# Mutational analysis of a nanobody designed against an Amborella trichopoda protein

The target was a bifunctional inhibitor/plant lipid transfer protein/seed storage helical domain-containing protein from Amborella trichopoda.

Target sequence: MAKNVVLFFTLIVLGSSIAQQTPQCQEMQREEMVRDLTPCLSYLTADVNSPDTLCCSGVQNVNAGANSRDMRQSICVCLKEVANGILNLKDDRAAALPGLCGVKLNIPISKSTDCTK

Starting nanobody, numbered sequentially along the chain: QVQLVESGGSLVQPGGSLRLSCAASGRPISELTVGWFRQAPGKEREFVAAISGDGGSTNYADSAKGRFTLSRDNTKNTVYLQMNSLKPDDTAVYYCAANLLERPRRSEPFYQYWGQGTQVTVSS

Folding the sequences together gives this model.
């Protein structure tokens, strides 16, 4: 009887902690975003001078999910995590990418973005 | 621009060993995650193994685990695939591929740079 009460309180505390209001990037969302932006890696790391059609389609896919404040914050956290996973990312290219693709993405592609704003 | 050249493919007997090389140019191999894929006749190309740029992370297909080992030599800008206990089912063209993502991934769309392939034939 006492062990069941302890487990119940532990689950409530863990549930409350998991339900924190900090936006997060879920693994499936992050991997889909990495897949979408993989055609951009050559541009982002300065192997080529411009994004190609597949890259810009990926940027559009990321933008299509940005329909609410909560989704934009989640995408912001995901983009930050994706940017940190790119070897030798050029920050100026990451910042320019949405504009080069004709996408009005109000969320920067950056390693250091403050996603609480 | 990154270029990859595979070498070391040959004919070997079942149970034999072979070391494949993937020589990179255009970037230090330490900036690249390098993967190996293979395509057997009449089959789709499949993942074999991948190693991160710093060598700290590896990913092996189930068919490769325990038999194949990745290593890298930064002074030669080369990744190696040591293949032991080879079986006829390992007969394929082996492709070296690379990307700029730190975590080694299994799926072809993550890889931006591809070599031309080297033939491995395992037959009695």
């Amino acid at each position: 009887m006492a062990k069941n009460v302890v487990l119940f309180f532990t689950l409530i505390v863990l549930g409350s902690s998991i339900a924190q209001q900090t936006p997060q990037c879920q693994e499936m969302q992050r991997e889909e975003m990495v897949r979408d932006l993989t055609p951009c890696l050559s541009y982002l790391t300065a192997d080529v001078n411009s994004p190609d059609t597949l890259c810009c389609s990926g940027v559009q896919n990321v933008n299509a999910g940005a329909n609410s404040r909560d989704m934009r914050q989640s995408i912001c956290v995901c983009l930050k995590e994706v940017a940190n996973g790119i070897l030798n990312l050029k920050d100026d290219r990451a910042a320019a990418l949405p504009g080069l693709c004709g996408v009005k993405l109000n969320i920067p592609i950056s390693k250091s973005t403050d996603c609480t704003k | 621009q990154v270029q990859l050249v595979e070498s070391g493919g040959s004919l070997v007997q079942p149970g034999g060993s072979l070391r494949l090389s993937c020589a990179a140019s255009g970037r230090p191999i330490s900036e690249l995650t390098v993967g190996w894929f293979r395509q057997a006749p009449g089959k789709e190309r499949e993942f074999v193994a991948a190693i991160s740029g710093d060598g700290g992370s590896t990913n092996y297909a189930d068919s490769a685990k325990g038999r194949f080992t990745l290593s890298r030599d930064n002074t030669k800008n080369t990744v190696y695939l040591q293949m032991n206990s080879l079986k006829p089912d390992d007969t394929a063209v082996y492709y070296c591929a690379a990307n700029l993502l730190e975590r080694p991934r299994r799926s072809e769309p993550f890889y931006q740079y591809w070599g031309q392939g080297t033939q491995v034939t395992v037959s009695s």

All structures and effects on binding described here were computed rather than measured.

## Glu31Asp + Arg105Tyr + Phe110Leu

In silico, the affinity of Glu31Asp + Arg105Tyr + Phe110Leu declined relative to the starting design, which was retained. In CDR3, Tyr105 gave up the arginine's salt bridge to target Glu31, and binder Arg103 lost its bridge to the same residue. Leu110 still packed against target Val34 and Arg35. New hydrogen bonds, from CDR1 Asp31 to target Asn88 and from binder Ser107 to target Arg35, apparently did not compensate.

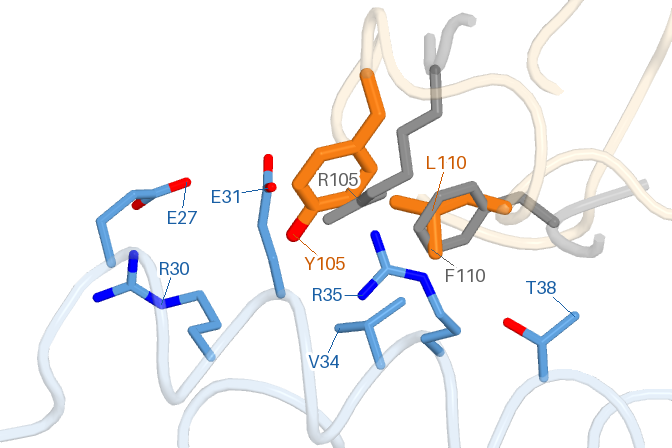
Phe110Leu and Arg105Tyr near target Glu31, Val34 and Arg35, with old side chains in gray, new ones in orange and target residues in blue. The close-ups each come from a single predicted structure, whose polar contacts are dashed; some don't hold up in repeat predictions, and the text doesn't count them.

## Glu102Val + Arg103Lys + Pro109Glu

With Glu102Val + Arg103Lys + Pro109Glu installed, the nanobody was predicted to be a superior binder, and all three CDR3 mutations were carried forward. Where proline had made little contact, Glu109 packed against target Arg35 and formed a salt bridge with it. Val102 preserved the backbone hydrogen bond to target Gly85 and the packing on Gly85 and Leu87. Lys103 lost the arginine's bridges to target Glu27 and Glu31, but also its unfavorable proximity to target Arg30. The individual contributions could not be separated.

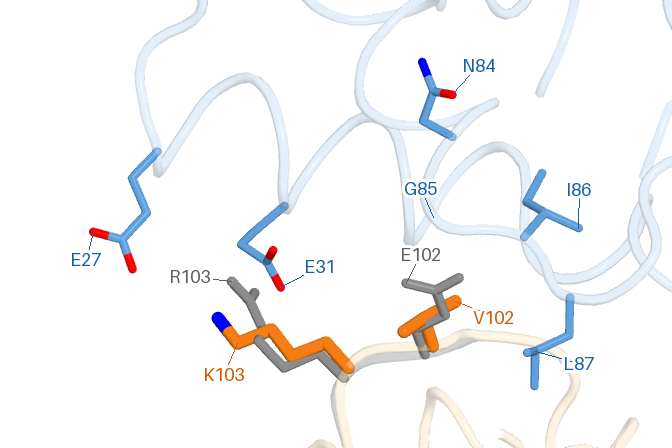
Glu102Val and Arg103Lys with target Glu27, Glu31, Gly85 and Leu87.

## Gly53Asn + Gln112Phe + Tyr113Thr

Gly53Asn + Gln112Phe + Tyr113Thr was of interest because it impaired predicted binding. In CDR3, Phe112 lost the glutamine's hydrogen bond to the target Thr38 backbone and its packing on Thr38 and Leu41. The short Thr113 lacked the tyrosine's hydrogen bonds to target Ser42 and Asp47. These losses probably outweighed the new packing of CDR2 Asn53 on target Leu87.

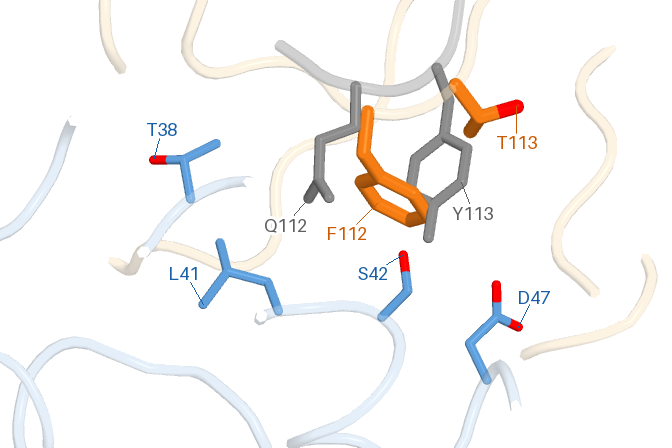
Gln112Phe and Tyr113Thr with target Thr38, Leu41, Ser42 and Asp47.

## Glu31Pro + Gly53Lys

The computed affinity of Glu31Pro + Gly53Lys fell below that of the best design so far. Proline, lacking a polar side chain, gave up the glutamate's hydrogen bond and packing with target Asn88, while Lys53 packed on target Leu87. Other contacts shifted in both directions, including the loss of a hydrogen bond between binder Arg27 and target Thr45.

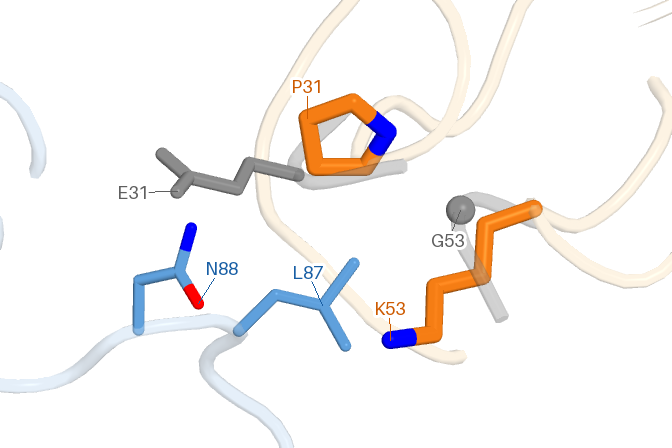
Glu31Pro and Gly53Lys beside target Leu87 and Asn88.

## Gly53Ser + Leu100Gln + Arg105Tyr

Gly53Ser + Leu100Gln + Arg105Tyr yielded a better predicted binder and became the best design so far. In CDR3, Gln100 exchanged packing on target Leu41 for a hydrogen bond to Thr45, whose hydroxyl is a natural partner for an amide, and kept its backbone bond to target Leu87. Ser53 added packing on Leu87. Tyr105 packed on target Glu31 and Val34 without the arginine's salt bridge. Its presence in the weaker first variant therefore did not mean that it was harmful in itself.

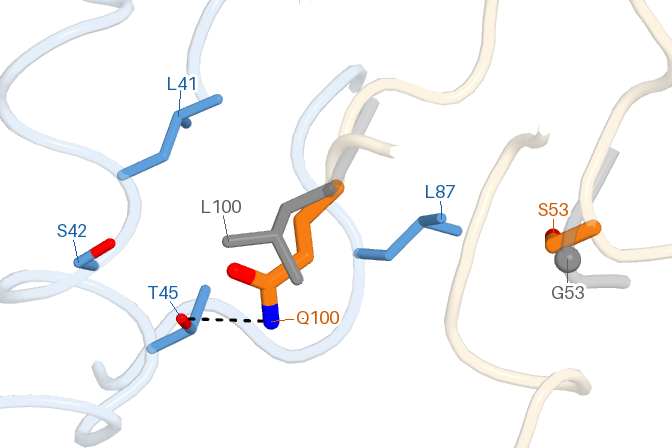
Leu100Gln and Gly53Ser with target Leu41, Thr45 and Leu87.

## Glu31Gln + Gln100Leu + Glu109Ser

Glu31Gln + Gln100Leu + Glu109Ser weakened binding in the model. Gln31 preserved the contacts with target Asn88, but Leu100 traded the hydrogen bond to target Thr45 for packing on Leu41. Neutral Ser109 offered target Arg35 a hydrogen bond in place of a salt bridge. Either polar loss could have contributed.

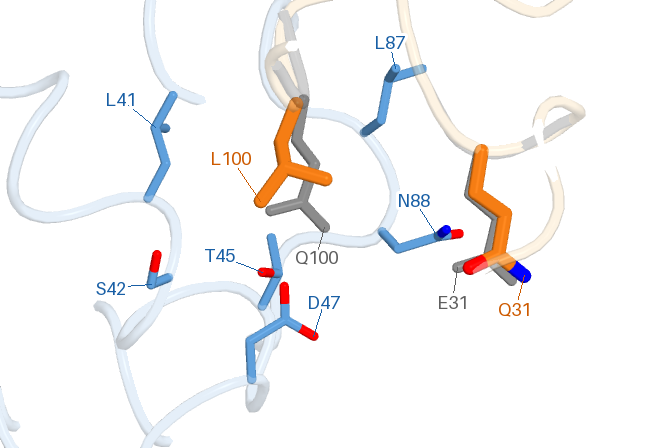
Gln100Leu and Glu31Gln with target Leu41, Thr45, Leu87 and Asn88.

## Gln100Leu + Val102Phe + Tyr105Arg

In silico, Gln100Leu + Val102Phe + Tyr105Arg had lower affinity than the best design so far. The hydrogen bond from position 100 to target Thr45 was again lost, and the bulky Phe102 kept its backbone bond to target Gly85 but no longer packed against it. Arg105 restored the salt bridge to target Glu31 at the expense of packing on Val34.

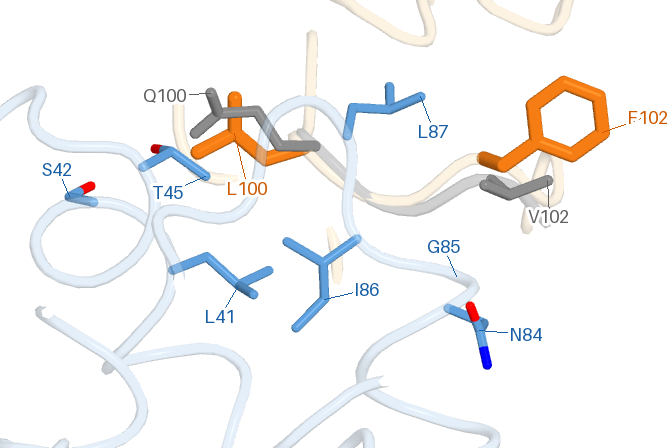
Gln100Leu and Val102Phe with target Leu41, Thr45, Gly85 and Leu87.

## Ser53Gly + Tyr105Leu

With Ser53Gly + Tyr105Leu installed, the nanobody was predicted to be a roughly equivalent binder, and Ser53 and Tyr105 were kept. Gly53 only grazed target Leu87, as Leu105 did target Val34. The packing of the serine and tyrosine thus seemed dispensable, suggesting that the earlier gain owed more to Gln100 or to the removal of binder Arg105.

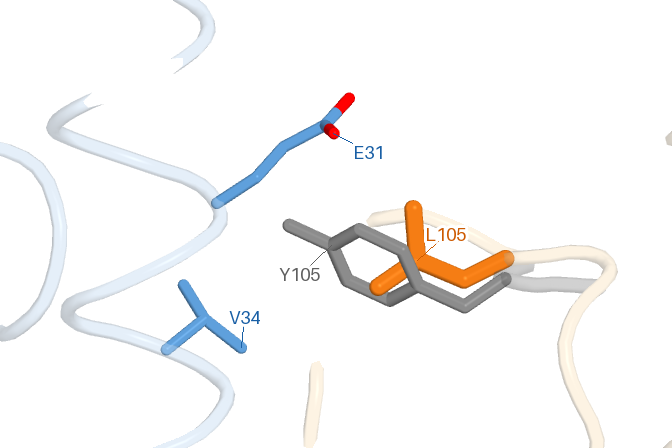
Tyr105Leu beside target Glu31 and Val34.

## Lys103Gly + Tyr113Ile

Lys103Gly + Tyr113Ile was notable for severely impairing predicted binding. In the best design so far, Lys103 formed a salt bridge with target Glu27, and Tyr113 hydrogen-bonded to target Ser42 and Asp47. Neither replacement side chain could supply such interactions, and glycine may also have loosened CDR3. The variant could not be placed reliably on the target, so its own contacts remained unknown.

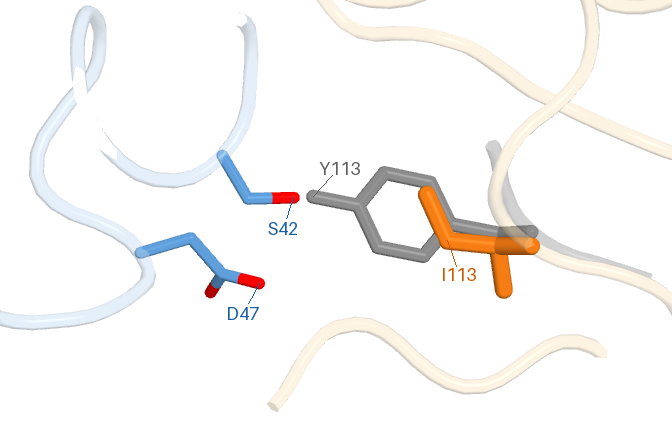
Tyr113Ile near target Ser42 and Asp47, with the variant superimposed on the earlier design's pose.

## Glu31His + Thr33Tyr + Val102Glu

The modelled affinity of Glu31His + Thr33Tyr + Val102Glu declined relative to the best design so far. His31 packed on target Asn88 without hydrogen-bonding to it, and CDR1 Tyr33, like the threonine, scarcely reached target Leu87. Glu102 kept the valine's contacts, although a charge may be less well suited to lying against the nonpolar Leu87.

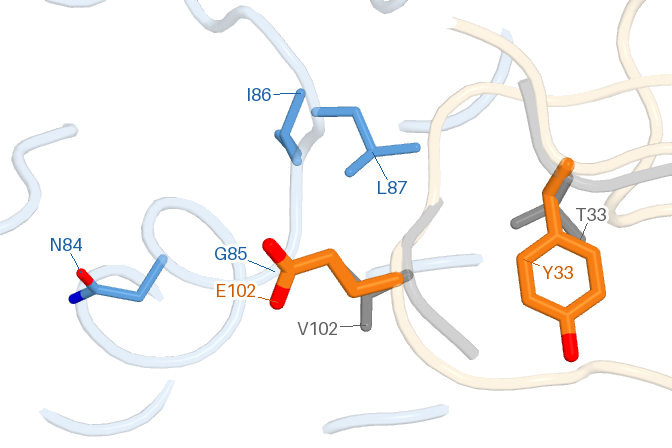
Val102Glu and Thr33Tyr with target Gly85 and Leu87.

## Thr33Val + Tyr105Arg + Phe110Ile

Thr33Val + Tyr105Arg + Phe110Ile was expected to be an inferior binder. Arg105 bridged to target Glu31 but lay close to the like-charged target Arg30, which may have offset the benefit. Ile110 kept the packing on target Val34 and Arg35 while exchanging target Glu31 for Thr38. Val33 made no persistent contact, and binder Ser53 ceased to pack on target Leu87.

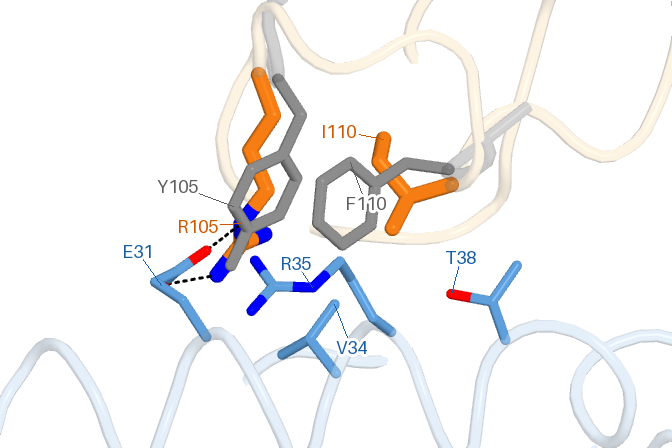
Phe110Ile and Tyr105Arg with target Glu31, Val34, Arg35 and Thr38.

## Glu31Asp + Val102Ile + Phe110Asp

Glu31Asp + Val102Ile + Phe110Asp greatly reduced predicted binding. Ile102 reproduced the valine's contacts, and Asp31 kept the hydrogen bond to target Asn88 without the packing. The largest change was at position 110, where a small, charged aspartate lost the ring's packing on target Glu31, Val34 and Arg35. The salt bridge from binder Glu109 to Arg35 also disappeared. This helical surface probably needed a large nonpolar partner.

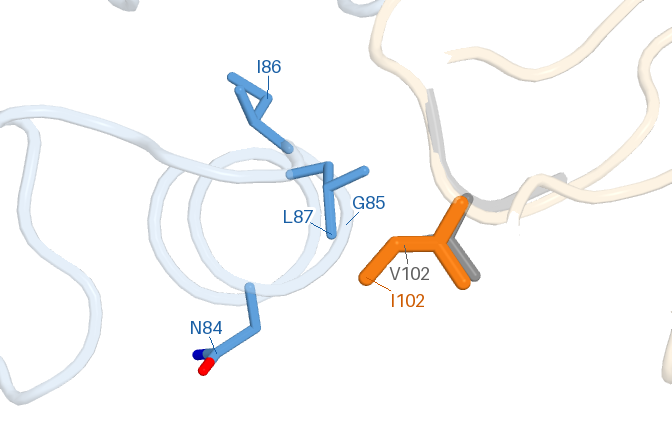
Val102Ile beside target Gly85 and Leu87.

## Leu32Thr + Val102Phe

In silico, the affinity of Leu32Thr + Val102Phe fell far below that of the best design so far, and no dependable binding pose emerged. Leu32 had made only marginal contact with target Leu87, so any effect of replacing it may have arisen through the shape of CDR1. Phenylalanine might have crowded the target loop at Gly85, but an earlier variant had accommodated it with a smaller decline.

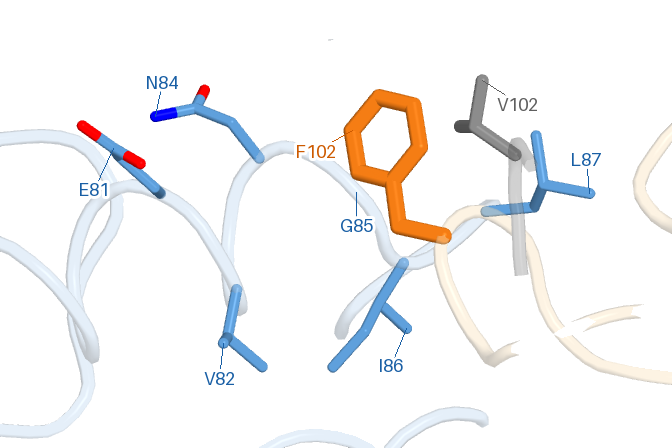
Val102Phe near target Gly85 and Leu87, with the variant superimposed on the earlier design's pose.

## Thr33Ala + Phe110Leu

With Thr33Ala + Phe110Leu installed, the nanobody was modelled as a poorer binder. Leu110 packed on target Val34 and Arg35 but lost target Glu31, again consistent with a preference for the broad aromatic ring. Ala33 had no stable contact. Binder Tyr113 lost its hydrogen bond to target Ser42, although binder Arg27 gained a salt bridge to target Asp47.

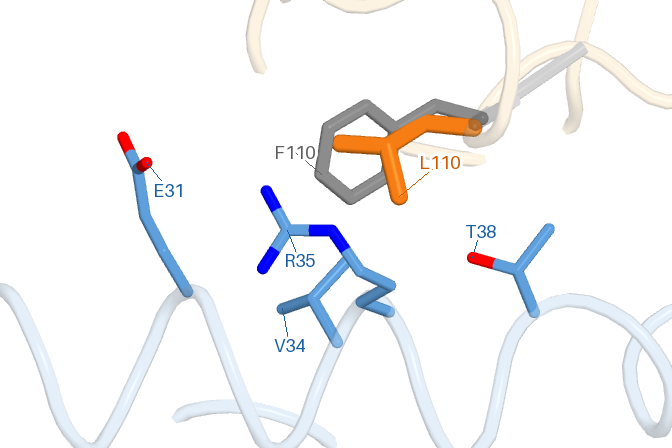
Phe110Leu with target Glu31, Val34 and Arg35.

## Glu31Asp + Gln100Asp

Glu31Asp + Gln100Asp was informative because shortening both side chains impaired predicted binding. Asp100 packed on target Leu41 and Thr45 and kept its backbone bond to Leu87, but made no hydrogen bond to Thr45. Asp31 largely withdrew from target Asn88. Binder Arg27, Ser53 and Tyr113 also lost contacts, so the effect extended beyond the mutated sites.

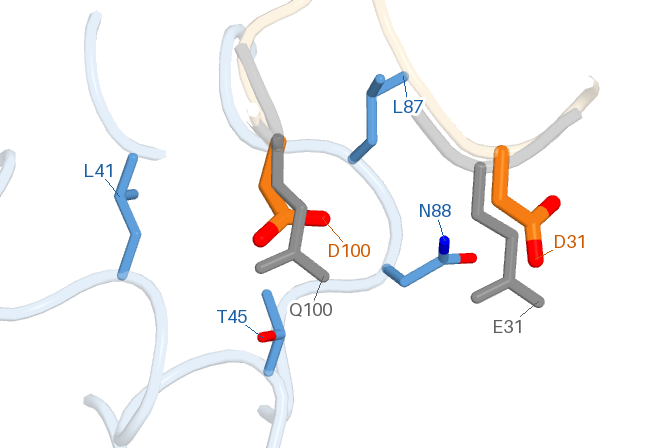
Gln100Asp and Glu31Asp with target Leu41, Thr45, Leu87 and Asn88.

## Thr33Ala + Gln100Leu

The computed affinity of Thr33Ala + Gln100Leu dropped sharply relative to the best design so far. Leu100 lost the hydrogen bond to target Thr45, this time without recovering packing on Leu41. Ala33 lost the threonine's faint contact with target Leu87, and binder Tyr113 again lost its bond to target Ser42. These changes did not fully explain the size of the decline.

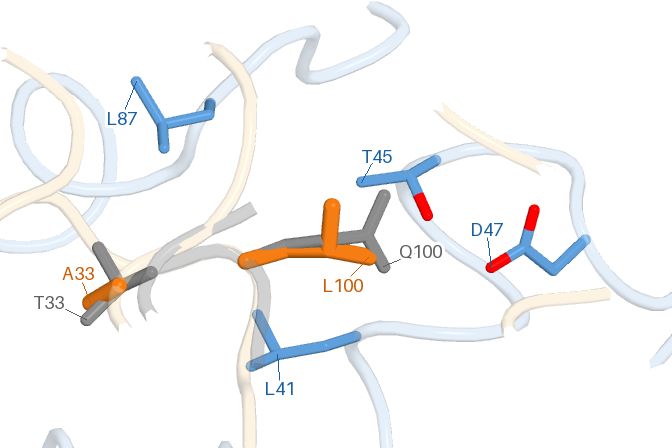
Gln100Leu and Thr33Ala with target Leu41, Thr45 and Leu87.

## Leu32Tyr + Asn99Thr

With Leu32Tyr + Asn99Thr installed, the nanobody was predicted to be a superior binder, and both mutations were kept. Tyr32 brushed target Asp47 as well as Leu87. CDR3 Thr99 lightly touched target Leu41 and Leu87, where asparagine had made no persistent contact. Meanwhile, binder Glu31 lost its contacts with target Asn88, and binder Arg27 its bond to the target Thr45 backbone. The contacts did not account for the gain, which may have reflected better support of the loops.

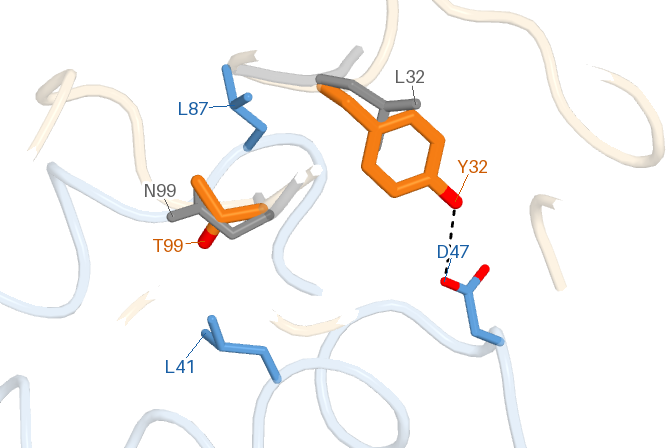
Leu32Tyr and Asn99Thr with target Leu41, Asp47 and Leu87.

## The resulting design and the target's preferences

The best design overall carried Leu32Tyr + Gly53Ser + Asn99Thr + Leu100Gln + Glu102Val + Arg103Lys + Arg105Tyr + Pro109Glu. It was predicted to bind far better than the starting nanobody, with a confidently modelled interface.

Final sequence: QVQLVESGGSLVQPGGSLRLSCAASGRPISEYTVGWFRQAPGKEREFVAAISSDGGSTNYADSAKGRFTLSRDNTKNTVYLQMNSLKPDDTAVYYCAATQLVKPYRSEEFYQYWGQGTQVTVSS

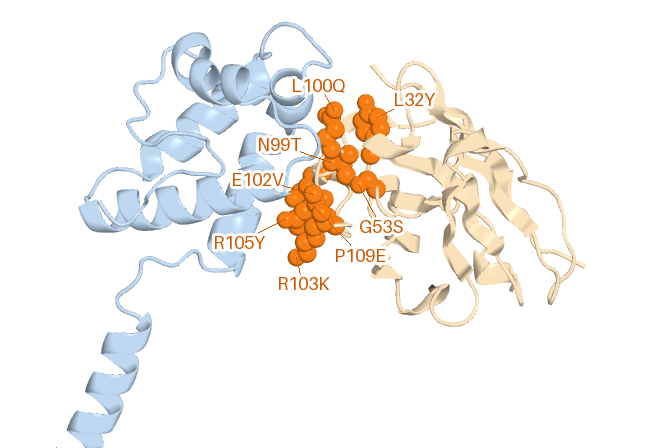
The final complex, with the target in pale blue, the binder in pale orange and the side chains that differ from the start as orange spheres.

Because mutations were always tested in combination, preferences at single positions remained inferences. The predictions favored an interface carried mainly by CDR3, with backbone hydrogen bonds from binder positions 100 and 102 to target Leu87 and Gly85. They favored glutamine at 100, long and polar enough to bond with target Thr45, and a compact nonpolar valine at 102. Along the target's helical surface, the preferred design placed Leu101 on Val34 and Leu41, an aromatic Phe110 on Glu31, Val34 and Arg35, and an acidic Glu109 against Arg35. Binder Gln112 and Tyr113 hydrogen-bonded to target Ser42, while Tyr113 and Arg27 engaged target Asp47. Tyr32 with Thr99 was favored despite little direct contact, and positions 53 and 105 appeared more tolerant.

The predictions disfavored variants with leucine or aspartate at binder position 100, phenylalanine at 102, a smaller or charged residue at 110, or a replacement for Thr33 or Tyr113. They also gave no support to restoring Arg105, whose salt bridge to target Glu31 could bring it close to the like-charged target Arg30.